Editing a minibinder against a fungal DUF336 protein

The starting design is a 93-residue minibinder aimed at a DUF336-domain-containing protein from Dothideomycetidae.

Target: MATRNVPMLSLEAARVAADAAEQKAKQMGMDFNIALVDATLHLLHFVRMPNAKLTSVQIAIDKAFTAAGHRAPTSTYQGKNFLPGGPAYGIHNSNGGRFMLIGGGIPIVVDGHTVGAIGVSTGTPAQDTECATAGIEAVEAFVKRKSGSKL

Starting binder: DDLDDIEVDAVRISARDASGRAVTRVPLLFERDGRVVAYALIDIPAEVTDEDEIRRRMVAQLREQARKLAGSDPLRARYLELGAEALEEILAQ

The predicted pose of the binder on its target:
């Protein structure tokens, strides 16, 4: 075959992820920037809760970009390999400077395929990740809701 | 407020919590007119297998999560409370 199919996050699922992350943010008493990309790495959906840090708008987008593109949570890039002297130091300069090393970006995986990612920013990396994880869990539920439901 | 059109979709998943303990994980999607309008995630210890006890724990967690939202997002809090009410109706049968 000269081509292949690439599954991508739908806008509907991106809205589910963002809505769940926003709900979680409200439970945490925080405002966040919440970004969703699909497998093209392009922004698919974005929410800025009003009091989110404005300078973290692009950071949230770059976390989603990095998580989808490298197929790993952005929290992965905190080890010695990514500090001065390490073999991967300078990776943050790749992709026009968009490679984000700050936790809070998480790939969205459906049936073993990275279909996109969520990126969240304003809080600490742990808080950003907590909020992003709510989005991931909601998408996972969204995928499975059509295969069976038990209330 | 008329919330009669809320559909609650639930799936039960075998998972592990952050401490590595086995849980039954229940993500709940609250839908209105085909749109997801609220979400809740409930972890129940895997050793809890009695259906009525699972449902009682789901009711308690939905109400706690609704309480945390009530000041900032009263509509989503109400959706979570409607889920708890639906579970209580099942338990009363």
């Amino acid at each position: 075959m000269a081509t292949r199919n690439v599954p991508m996050l739908s806008l509907e699922a991106a809205r589910v992820a963002a809505d769940a992350a926003e709900q979680k943010a409200k439970q945490m008493g925080m405002d966040f920037n919440i970004a969703l990309v699909d497998a093209t790495l392009h922004l698919l959906h974005f929410v800025r809760m009003p009091n989110a840090k404005l300078t973290s708008v692009q950071i949230a987008i770059d976390k989603a970009f990095t998580a989808a593109g490298h197929r790993a949570p952005t929290s992965t890039y905190q080890g010695k390999n990514f500090l001065p002297g390490g073999p991967a130091y300078g990776i943050h300069n790749s992709n026009g400077g968009r490679f984000m090393l700050i936790g809070g970006g998480i790939p969205i995986v459906v049936d073993g395929h990275t279909v996109g990612a969520i990126g969240v920013s304003t809080g600490t990396p742990a808080q950003d990740t907590e909020c992003a994880t709510a989005g991931i869990e909601a998408v996972e539920a969204f995928v499975k809701r059509k295969s069976g439901s038990k209330l | 407020d008329d919330l009669d059109d809320i559909e609650v979709d639930a799936v039960r998943i075998s998972a592990r919590d952050a401490s590595g303990r086995a849980v039954t994980r229940v993500p709940l999607l609250f839908e209105r007119d085909g749109r997801v309008v609220a979400y809740a995630l409930i972890d129940i210890p895997a050793e809890v297998t009695d259906e009525d006890e699972i449902r009682r724990r789901m009711v308690a967690q939905l109400r706690e999560q609704a309480r945390k939202l009530a000041g900032s997002d009263p509509l989503r809090a109400r959706y979570l409370e409607l889920g708890a009410e639906a579970l209580e109706e099942i338990l009363a049968q």

Three binder strands lie against two helical stretches of the target. Binder P27 and L29 cover target A141, V36 meets target V16 and F142, and Y39 reaches target A20, Q23, E137 and A138. Binder L69, D73 and R76 gather around target Q23, K26 and Q27, while the first strand and second helix hold the target's last residue, L151.

Nothing here is measured: every structure and every outcome comes from computational prediction. Each mutant is built on the best design so far, the incumbent, and compared with it. Edits always name binder residues.

1. Problem: Rank E31K/L41F against the incumbent: which binds more strongly? Solution: The incumbent is predicted to bind more strongly, and stays. Binder E31 grazes target R145, and L41, on the third strand, rests on target E137. The mutant has no reliable pose. Lysine may repel the arginine, or phenylalanine may crowd the helix, but the effects cannot be separated.

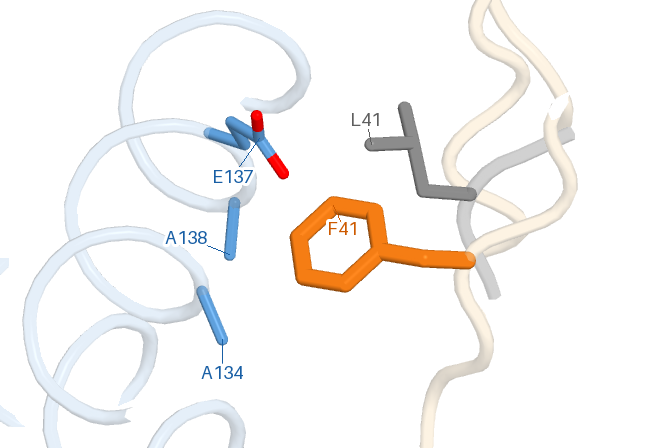
L41F near target A134, E137 and A138, with the old side chain gray, the new one orange and target residues blue. Only one of the repeated predictions is pictured each time, with dashes for its possible hydrogen bonds; the text goes by what most predictions agree on, which may be fewer bonds.

2. Problem: Comment on whether D73L favours or disfavours binding. Solution: It strongly disfavours predicted binding and is dropped. D73, in a binder loop, lies against target K26 and forms a salt bridge with it. Leucine cannot pair with that charge, and no dependable pose emerges, suggesting that the bridge helps anchor this end of the interface.

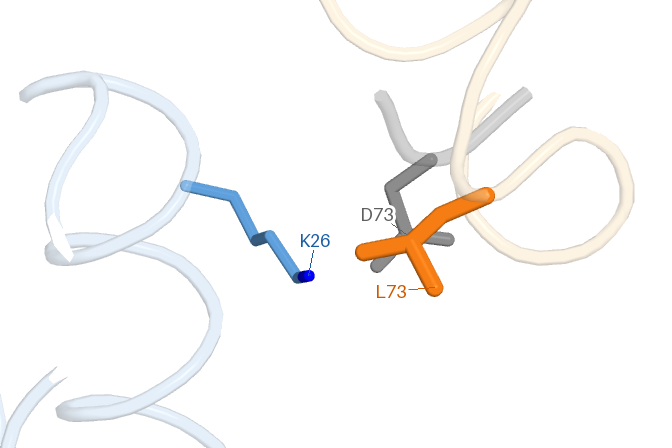
D73L beside target K26.

3. Problem: Characterise the binding outcome of V11F/A15R. Solution: Predicted binding improves, and this mutant becomes the incumbent. On the first strand, V11 touches target K144, whereas phenylalanine also reaches A141, R145, G148 and S149. A15 has no lasting partner, but arginine forms a salt bridge with target E140. Broader packing and charge pairing could both help, so neither edit takes sole credit.

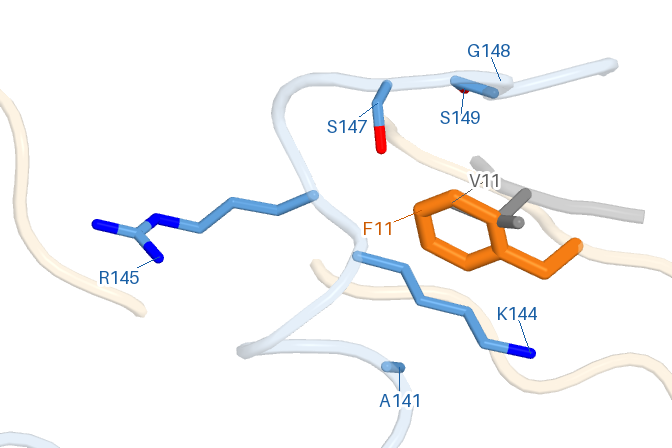
V11F among target A141, K144, R145 and S147 to S149.

4. Problem: Could P27I weaken the interaction? Solution: Yes, it likely weakens it greatly, and proline stays. Isoleucine keeps this second-strand position against target A141 and adds E137. However, binder R15 loses its bridge to target E140, and binder Y39 its backbone hydrogen bond to target Q23. The bulkier side chain may unseat its neighbours.

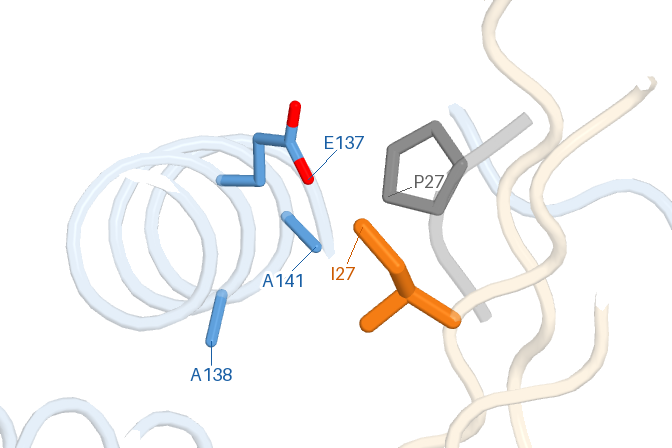
P27I facing target E137, A138 and A141.

5. Problem: Does L80M disrupt association with the target? Solution: Yes, predicted association suffers, so the edit is discarded. L80, on the second helix, only brushes target Q23 and Q27, and methionine makes no consistent contact. Binder Y39 loses its hydrogen bond to target Q23, and L41 leaves target E137. Leucine perhaps supports the binder's own packing better than flexible methionine.

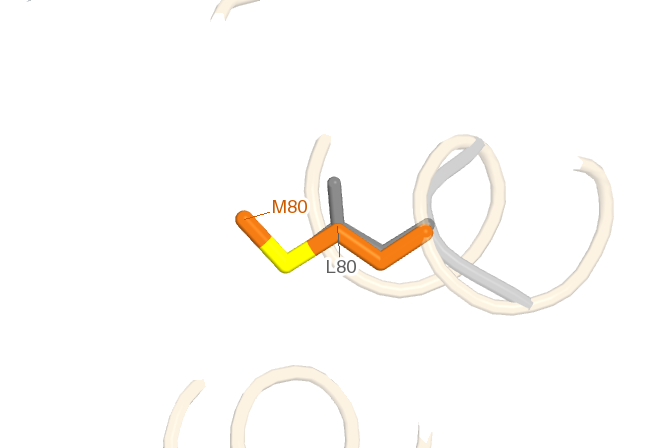
L80M, with the old binder overlaid on the new pose and no target residue near enough to draw.

6. Problem: Rank I13L against the incumbent. Solution: The incumbent is expected to bind more strongly and is retained. Both side chains merely skim target K144 from the first strand. Nearby, binder A10 loses its hydrogen bonds to target S149 and K150. Leucine gains nothing locally in this pose, though its own contacts do not explain the decline.

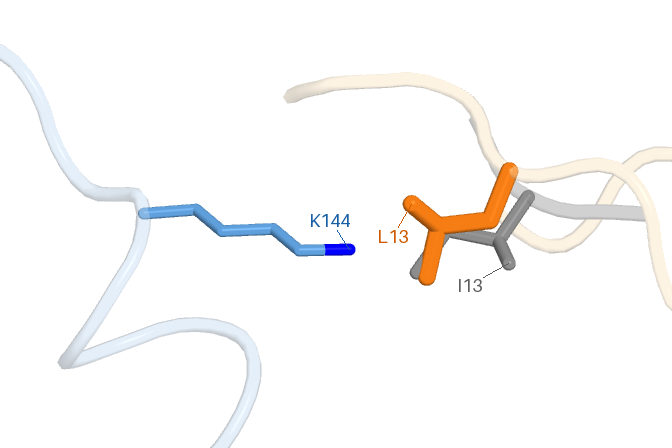
I13L beside target K144.

7. Problem: Comment on whether V36I favours or disfavours binding. Solution: It favours predicted binding and joins the incumbent. On the third strand, valine touches target V16 and F142; isoleucine keeps only F142, while binder P27 gains target E137. A slightly larger hydrophobic group may seat the sheet better, but the contacts alone leave the gain unexplained.

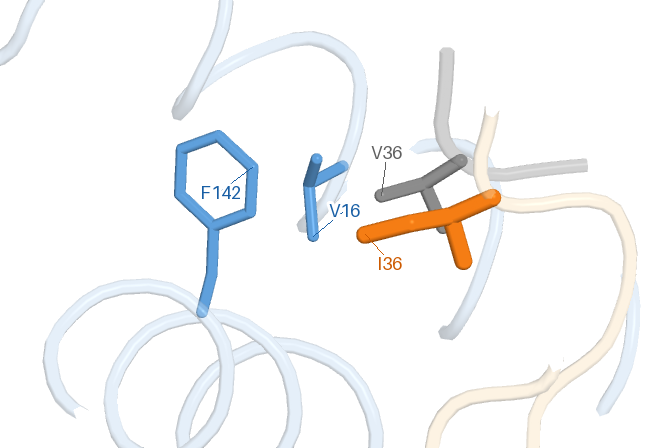
V36I beside target V16 and F142.

8. Problem: Characterise the binding outcome of I90V. Solution: Binding is predicted to be impaired, so isoleucine remains. I90, on the second helix, packs against target L151, and the shorter valine loses that hold. Binder A10's hydrogen bonds to target S149 and K150 also vanish. The target's tail seems to loosen, and a new bridge from binder E31 to target R145 does not compensate.

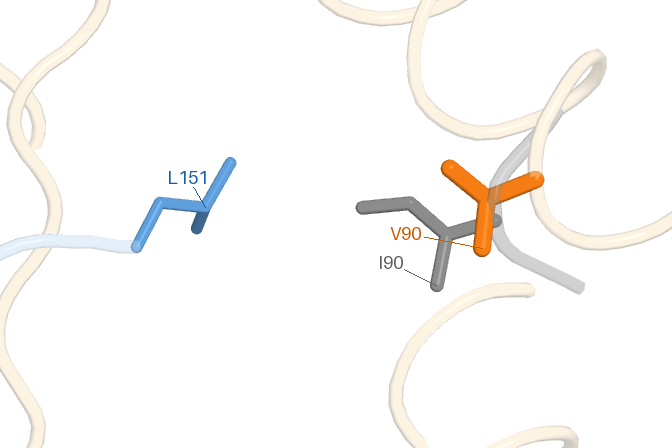
I90V near target L151.

9. Problem: Could I13L weaken the interaction, now that the incumbent carries I36? Solution: Unlikely; it should strengthen it, and the edit is kept. Isoleucine only grazes target E137, E140 and K144, whereas leucine settles against E140 and K144, presumably along their carbon chains. Binder R15 gives up its bridge to target E140. The same edit fell short alongside V36, so its value appears to depend on how the sheet sits.

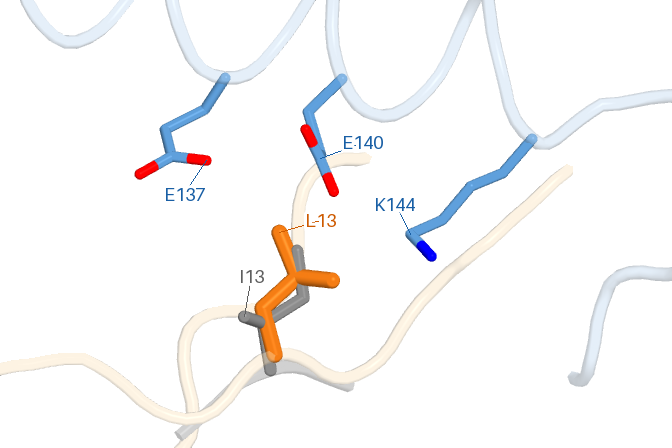
I13L near target E137, E140 and K144.

10. Problem: Does P27F/Y39N disrupt association? Solution: Yes, predicted association is severely disrupted, and both edits are dropped. Position 27 leaves target A141 for A134 and A138, keeping E137. On the third strand, asparagine hydrogen-bonds to target V16 and D19 but abandons tyrosine's contacts with target Q23 and A138. New polar bonds may be a poor trade for a ring spanning both helices, although phenylalanine's bulk could equally be responsible.

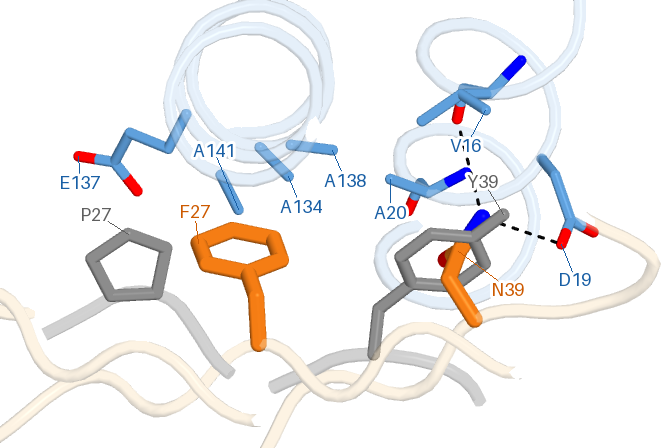
P27F/Y39N with target V16, D19, A20, A134, E137, A138 and A141.

11. Problem: Rank A10E/F11L against the incumbent. Solution: The incumbent is predicted to bind far more strongly and stays. Binder A10 shares a backbone hydrogen bond with target K150 and packs against L151; glutamate does neither. Leucine at 11 retains target A141 and K144 but releases R145, G148 and S149. A charge may fit poorly beside the tail's leucine, but either edit could cause the loss.

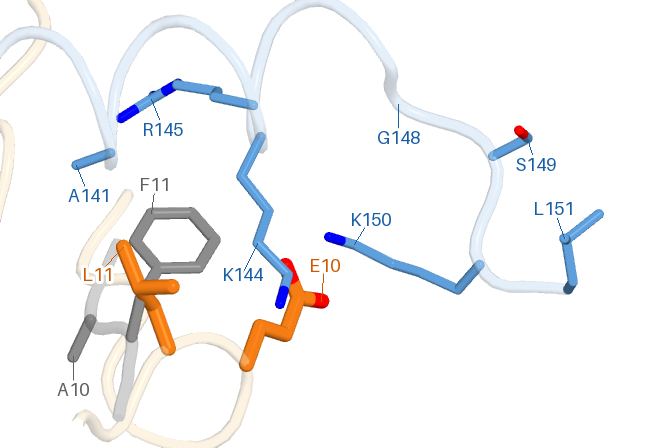
A10E/F11L with target A141, K144, R145 and G148 to L151.

12. Problem: Comment on whether P27I favours or disfavours binding in the present incumbent. Solution: It strongly disfavours predicted binding and is set aside. Proline touches target E137 and A141, isoleucine only E137. Binder L13 also leaves target E140, and I36 leaves target F142. Every larger residue tried here accompanies a large loss, suggesting that compact proline lets the sheet lie close to the helix.

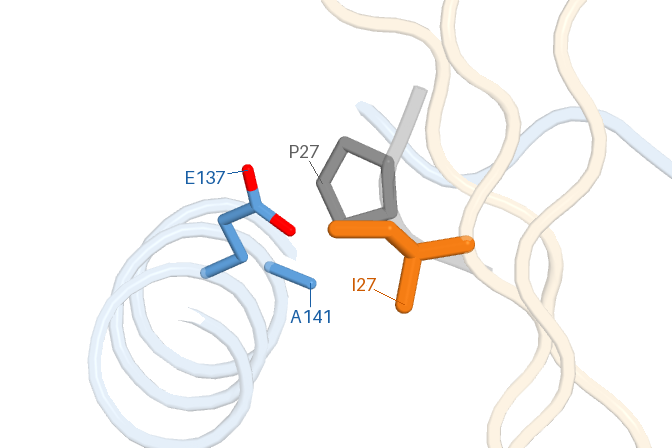
P27I beside target E137 and A141.

13. Problem: Characterise the binding outcome of F11I. Solution: Modelled binding improves, giving a new incumbent. Isoleucine keeps target A141 and K144, gives up R145, G148 and S149, and adds E140. Binder A10 releases the target's tail, while L29 gains target A138. Isoleucine's branching suits a strand, and a snug fit against the helix may matter more than reach along the tail.

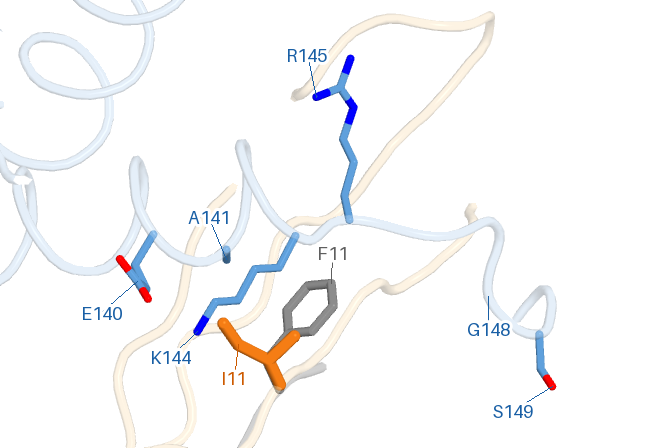
F11I with target E140, A141, K144, R145, G148 and S149.

14. Problem: Could R15A/I36V weaken the interaction? Solution: Yes, a large weakening is predicted, so neither reversion is kept. Binder R15 now forms a salt bridge with target E137, which alanine cannot replace. Both residues at 36 touch target V16 and F142, while binder I11 and L13 slip off target E140. The missing bridge is a plausible cause, but valine also ranked below isoleucine earlier.

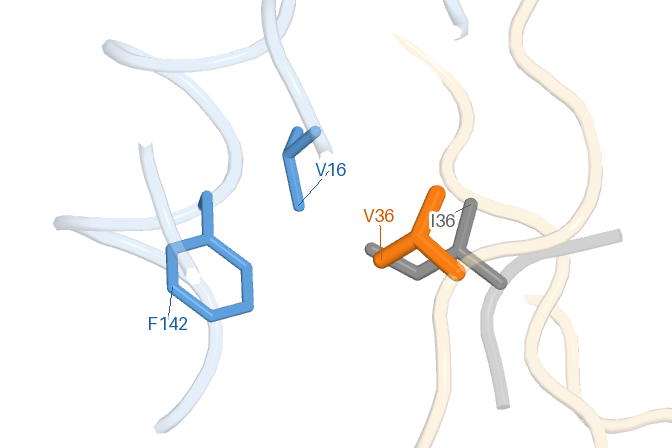
I36V next to target V16 and F142.

15. Problem: Does Q65K disrupt association? Solution: Yes, it is expected to disrupt it badly, and glutamine stays. Q65, on the first helix, rests against target Q27, which lysine scarcely reaches. Binder L29, Y39 and L41 also lose contacts. A positive charge may be unwelcome on a stretch bearing target K26, though that is only an inference.

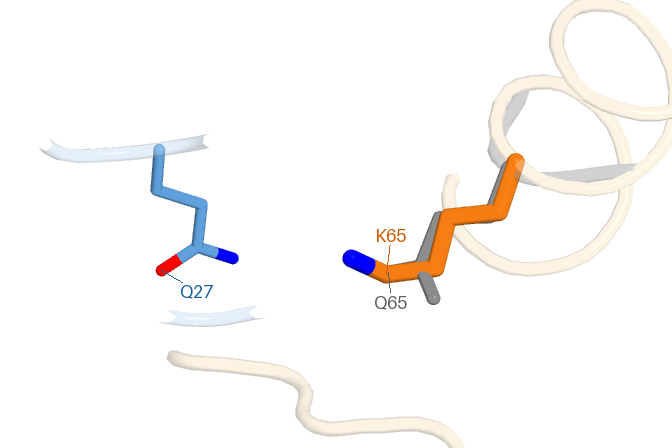
Q65K near target Q27, with the old binder overlaid on the new pose.

16. Problem: Rank L69Q against the incumbent. Solution: The incumbent is predicted to bind much more strongly and is kept. From the first helix, L69 packs against target Q23, K26 and Q27. Glutamine only brushes Q23, and the pose moves, gaining hydrogen bonds to the target's tail. These polar target residues apparently offer their carbon chains as a surface better suited to leucine.

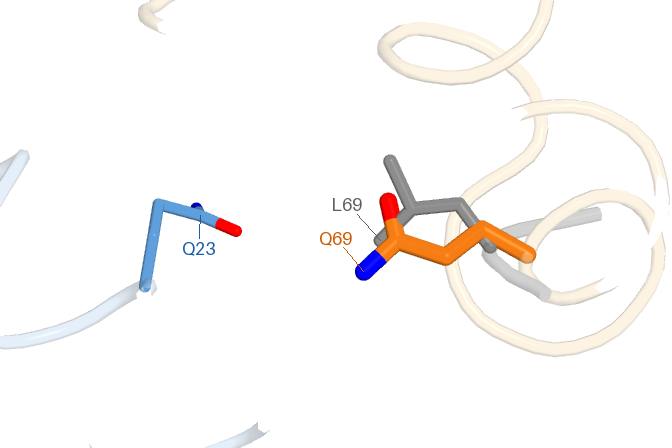
L69Q near target Q23, with the old binder overlaid on the new pose.

17. Problem: Comment on whether R15W favours or disfavours binding. Solution: It strongly disfavours predicted binding and is rejected. Arginine's bridge to target E137 disappears, tryptophan finds no stable partner, and binder I11 and L13 leave target E140. As a lone edit, this suggests that position 15 needs a long, positive side chain rather than bulk alone.

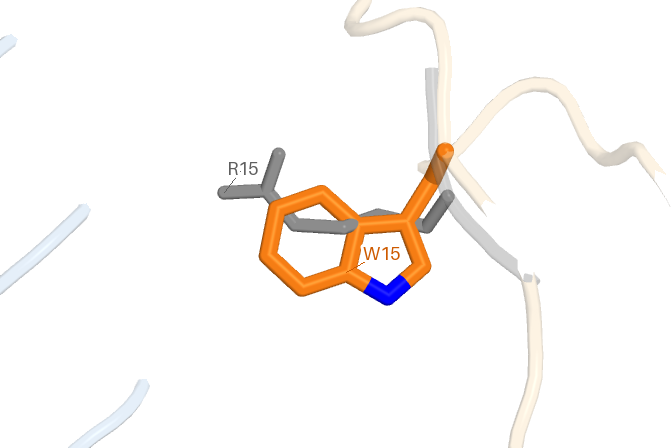
R15W, with the old binder overlaid on the new pose and no target residue near enough to draw.

The best design overall is the incumbent from mutant 13, carrying V11I/I13L/A15R/V36I. It is predicted to bind far better than the start, with a confidently modelled interface.

Final binder: DDLDDIEVDAIRLSRRDASGRAVTRVPLLFERDGRIVAYALIDIPAEVTDEDEIRRRMVAQLREQARKLAGSDPLRARYLELGAEALEEILAQ

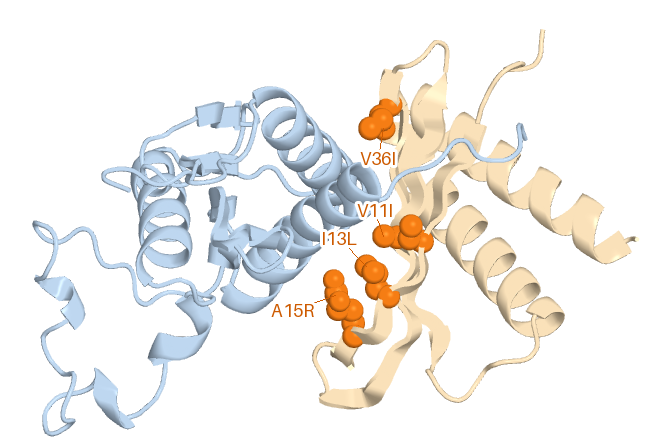
The whole final complex, with the target pale blue, the binder pale orange and side chains that differ from the start as orange spheres.

Against this target, the predictions favour a close-fitting hydrophobic sheet flanked by charge pairs. Binder I11 and L13 cover the patch formed by target E140, A141 and K144, with leucine preferred only once I36 is present. Compact P27 sits over target A141, L29 and I36 meet target F142, and Y39 spans both helices. Binder R15 and R25 pair with target E137. Along the other helix, the predictions favour acidic D73 opposite target K26, hydrophobic L69 against target Q23, K26 and Q27, and neutral Q65 beside target Q27.

They disfavour enlarging position 27, removing the charge at 15 or 73, and placing glutamine at 69 or lysine at 65. Even the mild swaps L80M and I90V cost predicted binding. Extra hydrogen bonds to the target's tail appear to be no substitute for packing against its helices.